A site that mixes acidic side chains, exposed hydrophobic patches and a polar tail asks a binder to pair charges, cover nonpolar surface and satisfy hydrogen bonds all at once. Here that site belonged to a DUF4174 domain-containing protein from Psychromonas, and the binder was an antibody Fv. Nothing below was measured: every structure and outcome is a computed prediction.

Target sequence: MQYILLLLVMLTTTSCEAQAENLNNISELMWKNRVILLLSSDDDKRNQQLFAKYKEAVIDRDLVWFIVQDTQVISNYQGGISMQFVERTKDTFPLNKYRVLLIGKDGGIKLRAQQLDITELISTIDSMPMRQQEMLQQND

Starting design: VH: QVQLVQSGAEVKKPGASVKVSCKASGYLLADPGIHWVRQAPGQRPEWMGWIALTSDLTKYSQKFQDRVNLTRDTSASTVFMELINLRFEDTAIYYCIRQRPLNPWGQGTLVTVSS VL: EIVLTQSPLSLPVTLGQPASISCRSSQDLSKLKNKNSLNWFQQRPGQSPRRLIYKISNRFSGVPDRFSGSGSGTDFTLRISRVEAEDIGVYYCMQSSELPLTFGQGTRLEIK

Predicted starting complex, target first:
């Protein structure tokens, strides 16, 4: 009886913290991050190497990238990702038509492509008014 | 690692122009921008302007806006500061600075305006 | 624009002793959009400035722990707990809360 109560309390507190910190939908990143969605492919290794090479540029632009597999994702997101994330993302965004999507901080699709091009990605982001205001601010 | 290497010292006459280059290694093309600052002998550093590295955006100090022009050559990973109609009080060391995190500074370029 | 005023402008110290440099801002830096962006730079003789402290109290990478920053609002202090010979140079406060970037007058640190 006492151990079951302690287990239930520990499970409920852990479950609440996990749900509160787990990412369920791309929309939870709105007004915080820009998002790059990539449908998983033979390019996954190359794309991860590009994100690593340009890590400072990714961080400076508040970019979170997701390589979307059948049931899981590969990401630079710093936290838990819910089991429903992949299905919800595929339901919301046209990854079956465009293998690469850039989503702005306002939640809108800003770039649609079949292959990741880091130069095109940076150029697209840095032409946006919100990004240009961020560039004028001196952050550390 | 980002390094900023500036062009060498210059001696100019009043009324002339000077163009100082600042060449970056590393990830310059992905960085947001470069600041330019000058330091006259015995005086505090003074901000002159800023240039974006990935768009056509510049900002200038009100003091310098009519005499300074900031440009870039992305193919050479280089930015330029041009100051026209030089005066004796423009004698200073001119620095380029990586915007984020305000480090490194270039090594400085001494411009001496003398008749 | 934001004016920074340093004191003292000249600071002779004995090796191994502490040193303190004050910086006063014409505006409350905690009330600006890019809050509390008060920096300290060291310029050794013949060298470019190097960043010591950012956002009032954070040491930049590679800066010895004998350097510390403190303050709030309009009043800020750089402290060196034990001055070493390599600390000779000029120290500047600088605000990066808004453009134009502005610097204090500098404090020349010299060994007695």
């Amino acid at each position: 009886m006492q151990y079951i109560l302690l287990l239930l309390v520990m499970l409920t507190t852990t479950s609440c913290e996990a749900q509160a910190e787990n990412l369920n939908n791309i929309s939870e990143l709105m007004w915080k991050n820009r998002v790059i969605l990539l449908l998983s492919s033979d390019d996954d290794k190359r794309n991860q190497q590009l994100f690593a090479k340009y890590k400072e540029a990714v961080i400076d632009r508040d970019l979170v990238w997701f390589i979307v597999q059948d049931t899981q994702v590969i990401s630079n997101y710093q936290g838990g990702i819910s089991m429903q994330f992949v299905e919800r993302t595929k339901d919301t965004f046209p990854l079956n038509k465009y293998r690469v999507l850039l989503i702005g901080k306002d939640g809108g699709i800003k770039l649609r492509a079949q292959q990741l091009d880091i130069t095109e990605l940076i150029s697209t982001i840095d032409s946006m008014p919100m990004r240009q205001q961020e560039m004028l601010q001196q952050n550390d | 690692q980002v390094q900023l290497v500036q062009s060498g010292a210059e001696v100019k006459k009043p009324g002339a122009s000077v163009k100082v280059s600042c060449k970056a290694s590393g990830y310059l093309l992905a960085d947001p921008g470069i600041h330019w600052v000058r330091q006259a002998p015995g005086q505090r550093p003074e901000w002159m302007g800023w240039i974006a590295l990935t768009s056509d955006l510049t900002k200038y100090s009100q003091k310098f806006q009519d005499r300074v022009n900031l440009t870039r050559d992305t193919s050479a990973s280089t930015v330029f500061m041009e100051l026209i109609n030089l005066r004796f009080e423009d004698t200073a060391i001119y620095y380029c600075i990586r915007q984020r995190p305000l480090n490194p500074w270039g090594q400085g370029t001494l411009v001496t305006v003398s008749s | 624009e934001i004016v920074l005023t340093q004191s003292p402008l000249s600071l002779p110290v004995t090796l191994g002793q502490p040193a303190s440099i004050s910086c006063r801002s014409s505006q409350d830096l905690s009330k600006l959009k890019n809050k509390n962006s008060l920096n300290w730079f060291q310029q050794r003789p013949g060298q470019s400035p190097r960043r010591l402290i950012y956002k009032i109290s954070n040491r930049f990478s590679g800066v010895p722990d004998r350097f510390s920053g403190s303050g709030s609002g309009t009043d800020f202090t750089l402290r060196i707990s034990r001055v070493e010979a390599e600390d000779i140079g000029v120290y500047y406060c600088m605000q990066s809360s808004e453009l134009p970037l502005t610097f204090g007058q500098g404090t020349r640190l010299e060994i007695k």

The prefixes H: and L: mark the binder's heavy and light chains, and unprefixed residues are the target's. Numbering is sequential along each chain.

At the start, CDR-H2 lay against the helical surface from Ile122 to Leu136, while H:Arg98 and H:Arg100 in CDR-H3 paired with Glu56 and Asp60. Both chains surrounded Gln138 in the target's tail.

The first candidate combined H:W50V and H:S55V in CDR-H2, and predicted binding went up. H:Ser55 had only grazed Asp126, Gln132 and Met135, whereas valine packed against all three. H:Val50 kept the tryptophan's contact with Leu136 but lost Met135, as did nearby H:Pro32. The new packing may have outweighed these losses. Both replacements were carried forward.

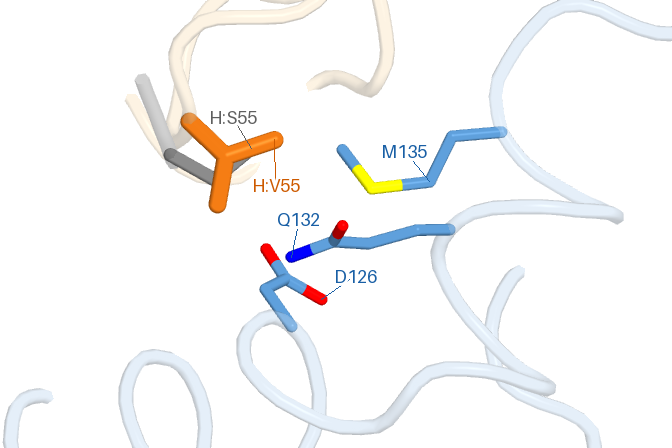
H:S55V beside Asp126, Gln132 and Met135, with the old side chain gray, the new one orange and target residues blue. Only one of the repeated predictions is pictured each time, with dashes for its possible hydrogen bonds; a bond that most other predictions lack is treated as absent in the text.

With H:L28I and H:L57Y, the modelled hold on the target became far looser. H:Leu28 in CDR-H1 had made no lasting contact, while H:Leu57 in CDR-H2 had rested on Gln132 and Leu136. Tyrosine may have been too bulky there, but the candidate could not be placed reliably and was dropped.

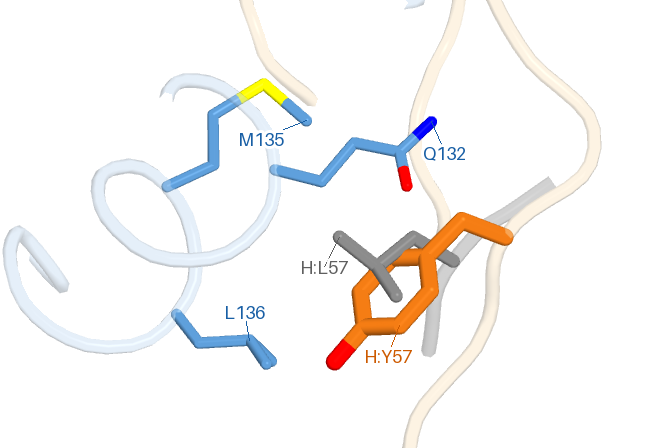
H:L57Y with Gln132, Met135 and Leu136.

In silico, the affinity of the candidate carrying H:L57G and H:Q99P fell far below that of the best design so far. No dependable pose emerged. Glycine removed the leucine's packing surface, and proline in CDR-H3 lacked the donors with which H:Gln99 had bonded to Gln138 and the backbone from Met135 to Gln137. Either loss could have been responsible.

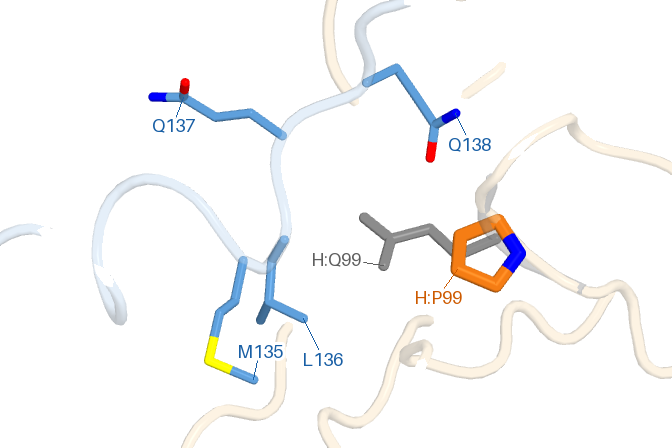
H:Q99P, laid onto the earlier design's pose, with Met135, Leu136, Gln137 and Gln138.

A candidate with H:L57I and L:L101I was predicted to underperform the best design so far. H:Ile57 still touched Gln132 and Leu136, while CDR-L3 lost only the faint contact between L:Leu101 and Gln138. These small differences did not clearly explain the decline.

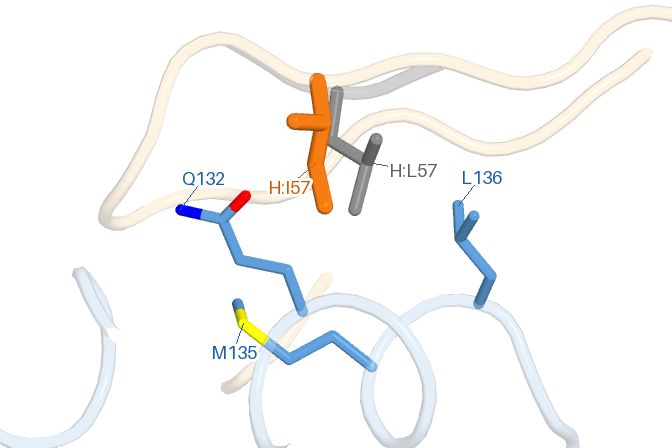
H:L57I with Gln132, Met135 and Leu136.

For H:A30G in CDR-H1 with L:S96T in CDR-L3, computed binding rose. Glycine preserved the backbone hydrogen bond to Arg61, and threonine lay against Gln138 as serine had. Neighbouring H:Leu29 gained packing against Thr119 and Ile122, perhaps because glycine let the loop settle differently, although neither replacement was tested alone. Both were kept.

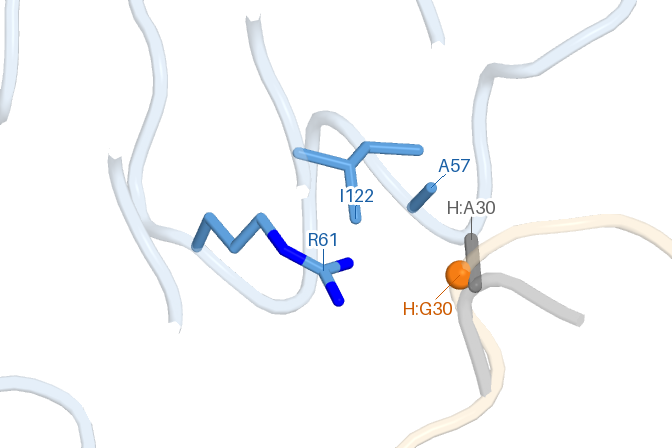
H:A30G with Ala57, Arg61 and Ile122.

Introducing H:G30N and H:V55P left the predicted hold much weaker, with no trustworthy pose. H:Gly30 had bonded to Arg61, and H:Val55 had covered Asp126, Gln132 and Met135. Asparagine may have crowded the first site, or proline may have distorted CDR-H2 at the second.

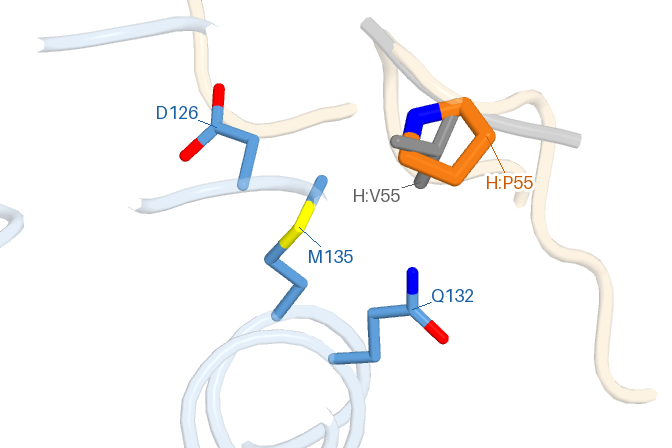
H:V55P with Asp126, Gln132 and Met135.

With H:V55S and H:L102F, computed affinity declined sharply against the best design so far. Serine gave up the valine's packing and merely brushed Met135, while phenylalanine in CDR-H3 met Gln138 as leucine had. The result fitted a useful role for H:Val55, although the larger ring could also have carried a cost.

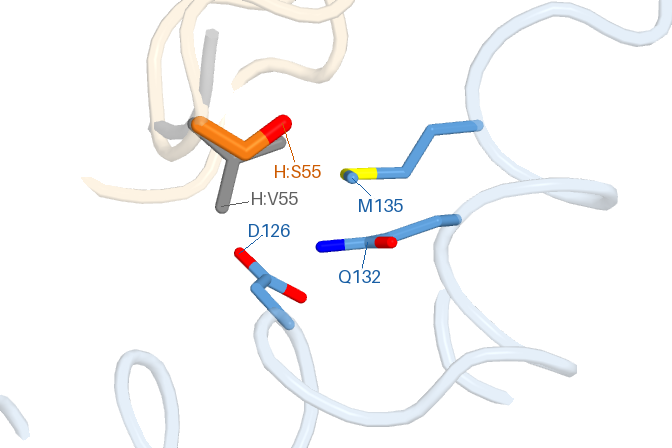
H:V55S with Asp126, Gln132 and Met135.

Assessed alone, H:L29G was predicted to perform like the best design so far. The leucine's contacts with Tyr54, Thr119 and Ile122 vanished, while H:Leu28 picked up Lys53. Either that compensated or the original packing contributed little. H:Leu29 stayed.

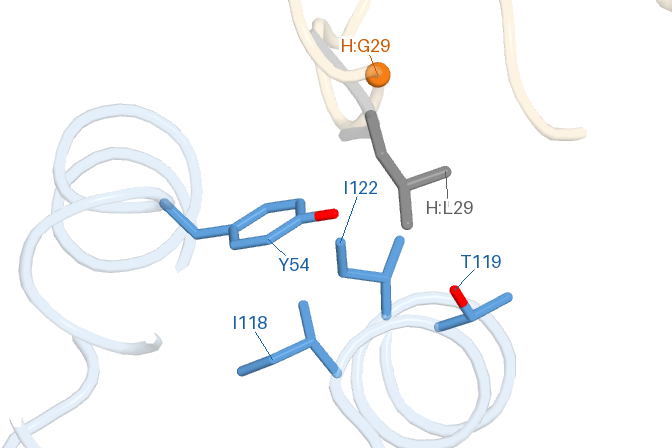
H:L29G with Tyr54, Ile118, Thr119 and Ile122.

When H:G30D was paired with H:R98H, predicted binding dropped steeply, and the pose was uncertain. Aspartate added bulk and charge where glycine had approached Arg61. Histidine, shorter than arginine and mostly neutral, was unlikely to preserve the salt bridge to Glu56.

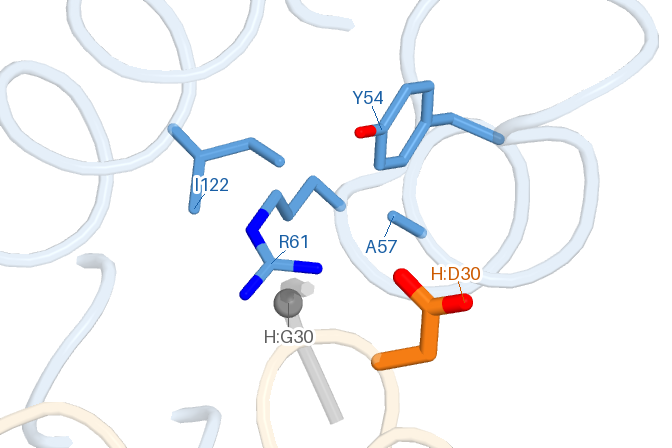
H:G30D with Tyr54, Ala57, Arg61 and Ile122.

Combining H:G30D with H:L102F loosened the modelled hold greatly. The original residues had contacted Arg61 and Gln138, but no reliable pose showed what the new ones did. Each replacement had now appeared in two poor candidates without being isolated.

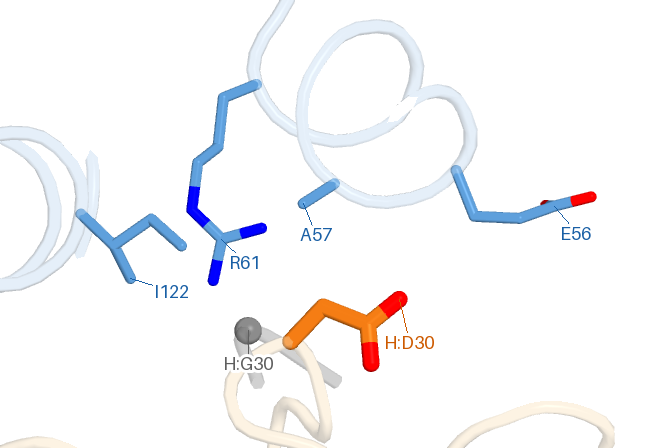
H:G30D with Glu56, Ala57, Arg61 and Ile122.

In silico, the affinity of the L:T96I candidate was on par with the best design so far. Isoleucine kept the contact with Gln138 and also reached Asp140, suggesting that a hydroxyl was not essential here. Threonine was retained.

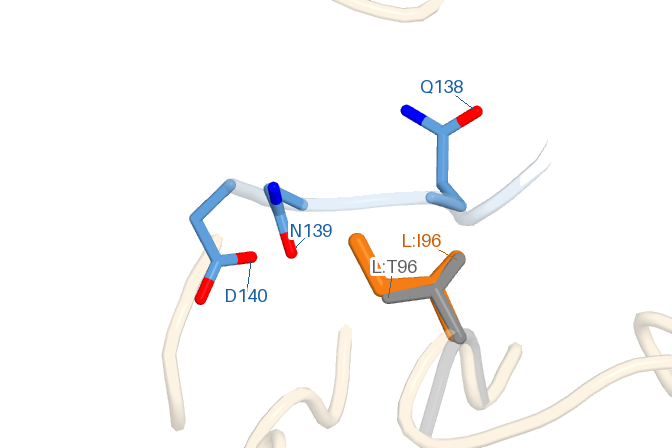
L:T96I with Gln138, Asn139 and Asp140.

The H:V50W candidate was predicted to outperform the best design so far, and it was carried forward. The restored tryptophan covered Met135 as well as Leu136, and H:Pro32 regained Met135, although H:Val55 lost Gln132 and Met135. A broad aromatic face apparently suited this hydrophobic patch. That pointed to H:S55V as the likely source of the first candidate's gain.

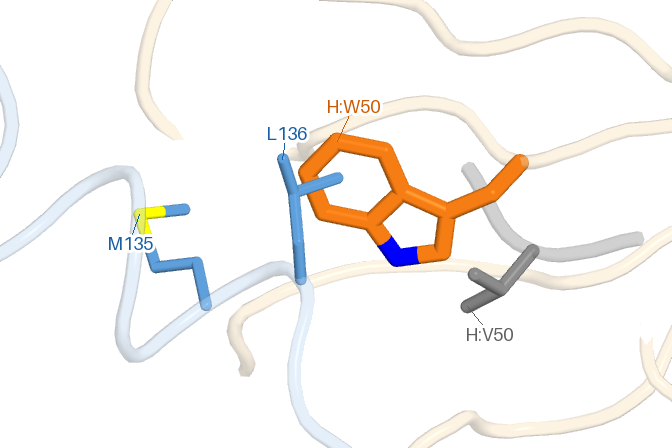
H:V50W with Met135 and Leu136.

With H:L29M and H:R100L, computed binding went down. Methionine added Ile118 and Thr119 to the leucine's contacts. H:Leu100 lay against Asp60 and the tail, but it could form neither the arginine's salt bridge to Asp60 nor its hydrogen bonds to the backbone of Glu134 and Gln137. Those losses probably outweighed the extra packing and any relief of repulsion from Arg131.

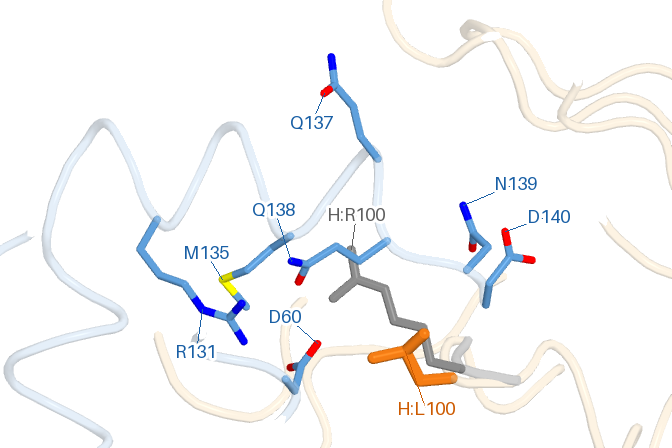
H:R100L with Asp60, Arg131, Met135 and the tail from Gln137 to Asp140.

The single replacement H:R98H made the predicted hold far looser. The salt bridge to Glu56 disappeared, and histidine found no stable partner on the target. With no other replacement involved, this was good evidence that the charge pair mattered.

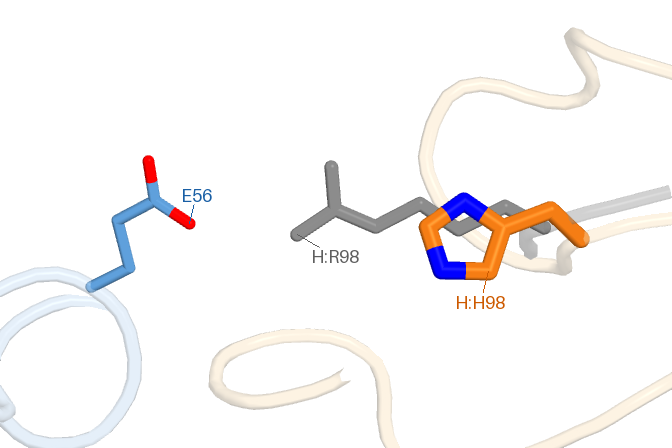
H:R98H with Glu56.

For H:R100H with H:P101N, modelled affinity declined relative to the best design so far. Histidine lost the arginine's bonds to Asp60 and the target backbone and only skimmed Glu56. H:Asn101, like the proline, hardly reached Asp140, so the missing arginine seemed the likelier cause, though a change in loop shape was also possible.

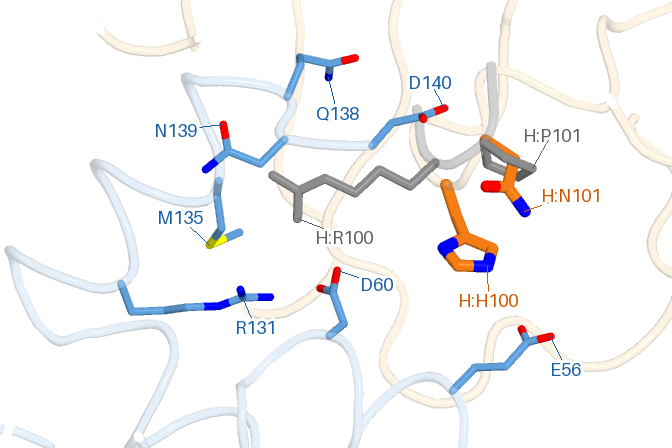
H:R100H and H:P101N with Glu56, Asp60, Arg131, Met135 and the tail from Gln138 to Asp140.

The H:Q99H candidate was predicted to underperform the best design so far by a wide margin. Histidine kept the glutamine's bonds to Met135 and Gln138, added one to the Gln137 backbone, and packed against Met135 and Leu136. However, H:His35 and L:Asn34 both lost their hydrogen bonds to Gln138. The ring seemed to gain its own contacts at the expense of the surrounding network.

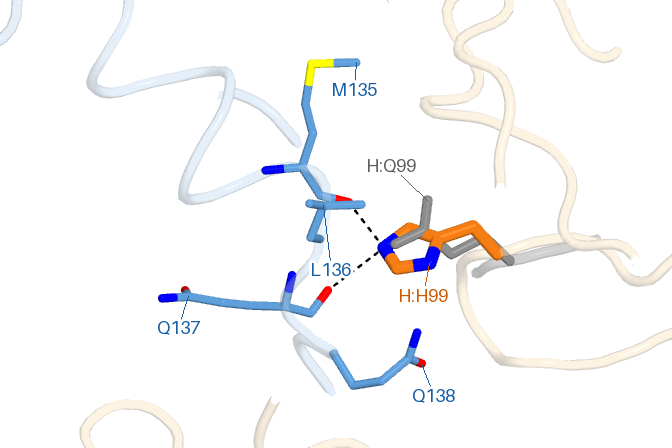
H:Q99H with Met135, Leu136, Gln137 and Gln138.

With H:R100N, predicted binding fell. Asparagine made a hydrogen bond to Asp60 in place of the salt bridge and lost the backbone bonds to Glu134 and Gln137. H:His35 also switched from Gln138 to Asn139. As with leucine and histidine, the result suggested that this position needed arginine's charge and reach.

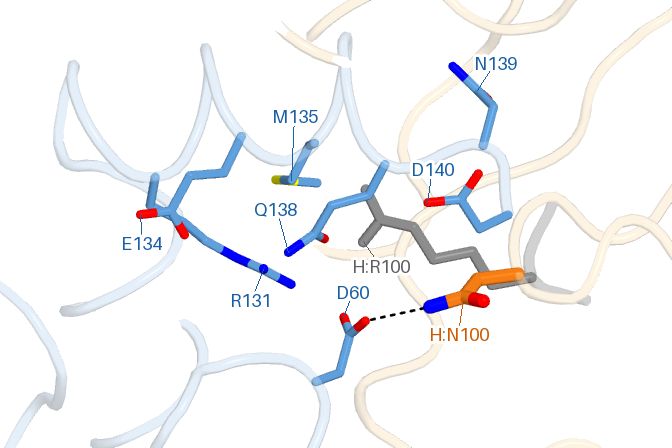
H:R100N with Asp60, Arg131, Glu134, Met135 and the tail from Gln138 to Asp140.

The best design overall was the candidate that restored H:Trp50. It differed from the start by H:A30G, H:S55V and L:S96T, and it was predicted to bind far better, with a confidently modelled interface.

Final design: VH: QVQLVQSGAEVKKPGASVKVSCKASGYLLGDPGIHWVRQAPGQRPEWMGWIALTVDLTKYSQKFQDRVNLTRDTSASTVFMELINLRFEDTAIYYCIRQRPLNPWGQGTLVTVSS VL: EIVLTQSPLSLPVTLGQPASISCRSSQDLSKLKNKNSLNWFQQRPGQSPRRLIYKISNRFSGVPDRFSGSGSGTDFTLRISRVEAEDIGVYYCMQTSELPLTFGQGTRLEIK

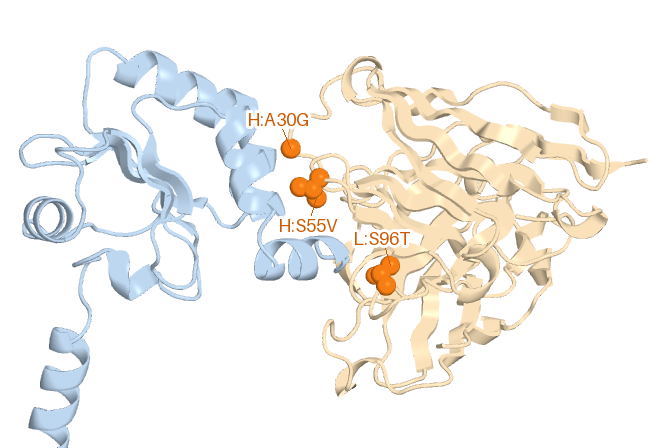
The final complex, with the target pale blue, the binder pale orange and side chains that differ from the start as orange spheres.

Taken together, the predictions favored long, positively charged side chains facing Glu56 and Asp60, supplied by H:Arg98 and H:Arg100. They also favored an intact hydrogen-bond network around Gln138, built from H:Gln99, H:His35 and L:Asn34. On the helical surface, the preferred design placed aromatic H:Trp50 over Met135 and Leu136, with compact, nonpolar H:Val55 and aliphatic H:Leu57 nearby. H:Gly30 and L:Thr96 helped as a pair, while H:Leu29 tolerated glycine and L:Thr96 tolerated isoleucine.

The predictions argued against shorter, neutral substitutes for either arginine, and against extra packing that disturbed the bonds to Gln138. On weaker evidence from paired replacements, they also disfavored asparagine or aspartate at H:Gly30, proline at H:Val55 or H:Gln99, phenylalanine at H:Leu102, and each substitute tried for H:Leu57.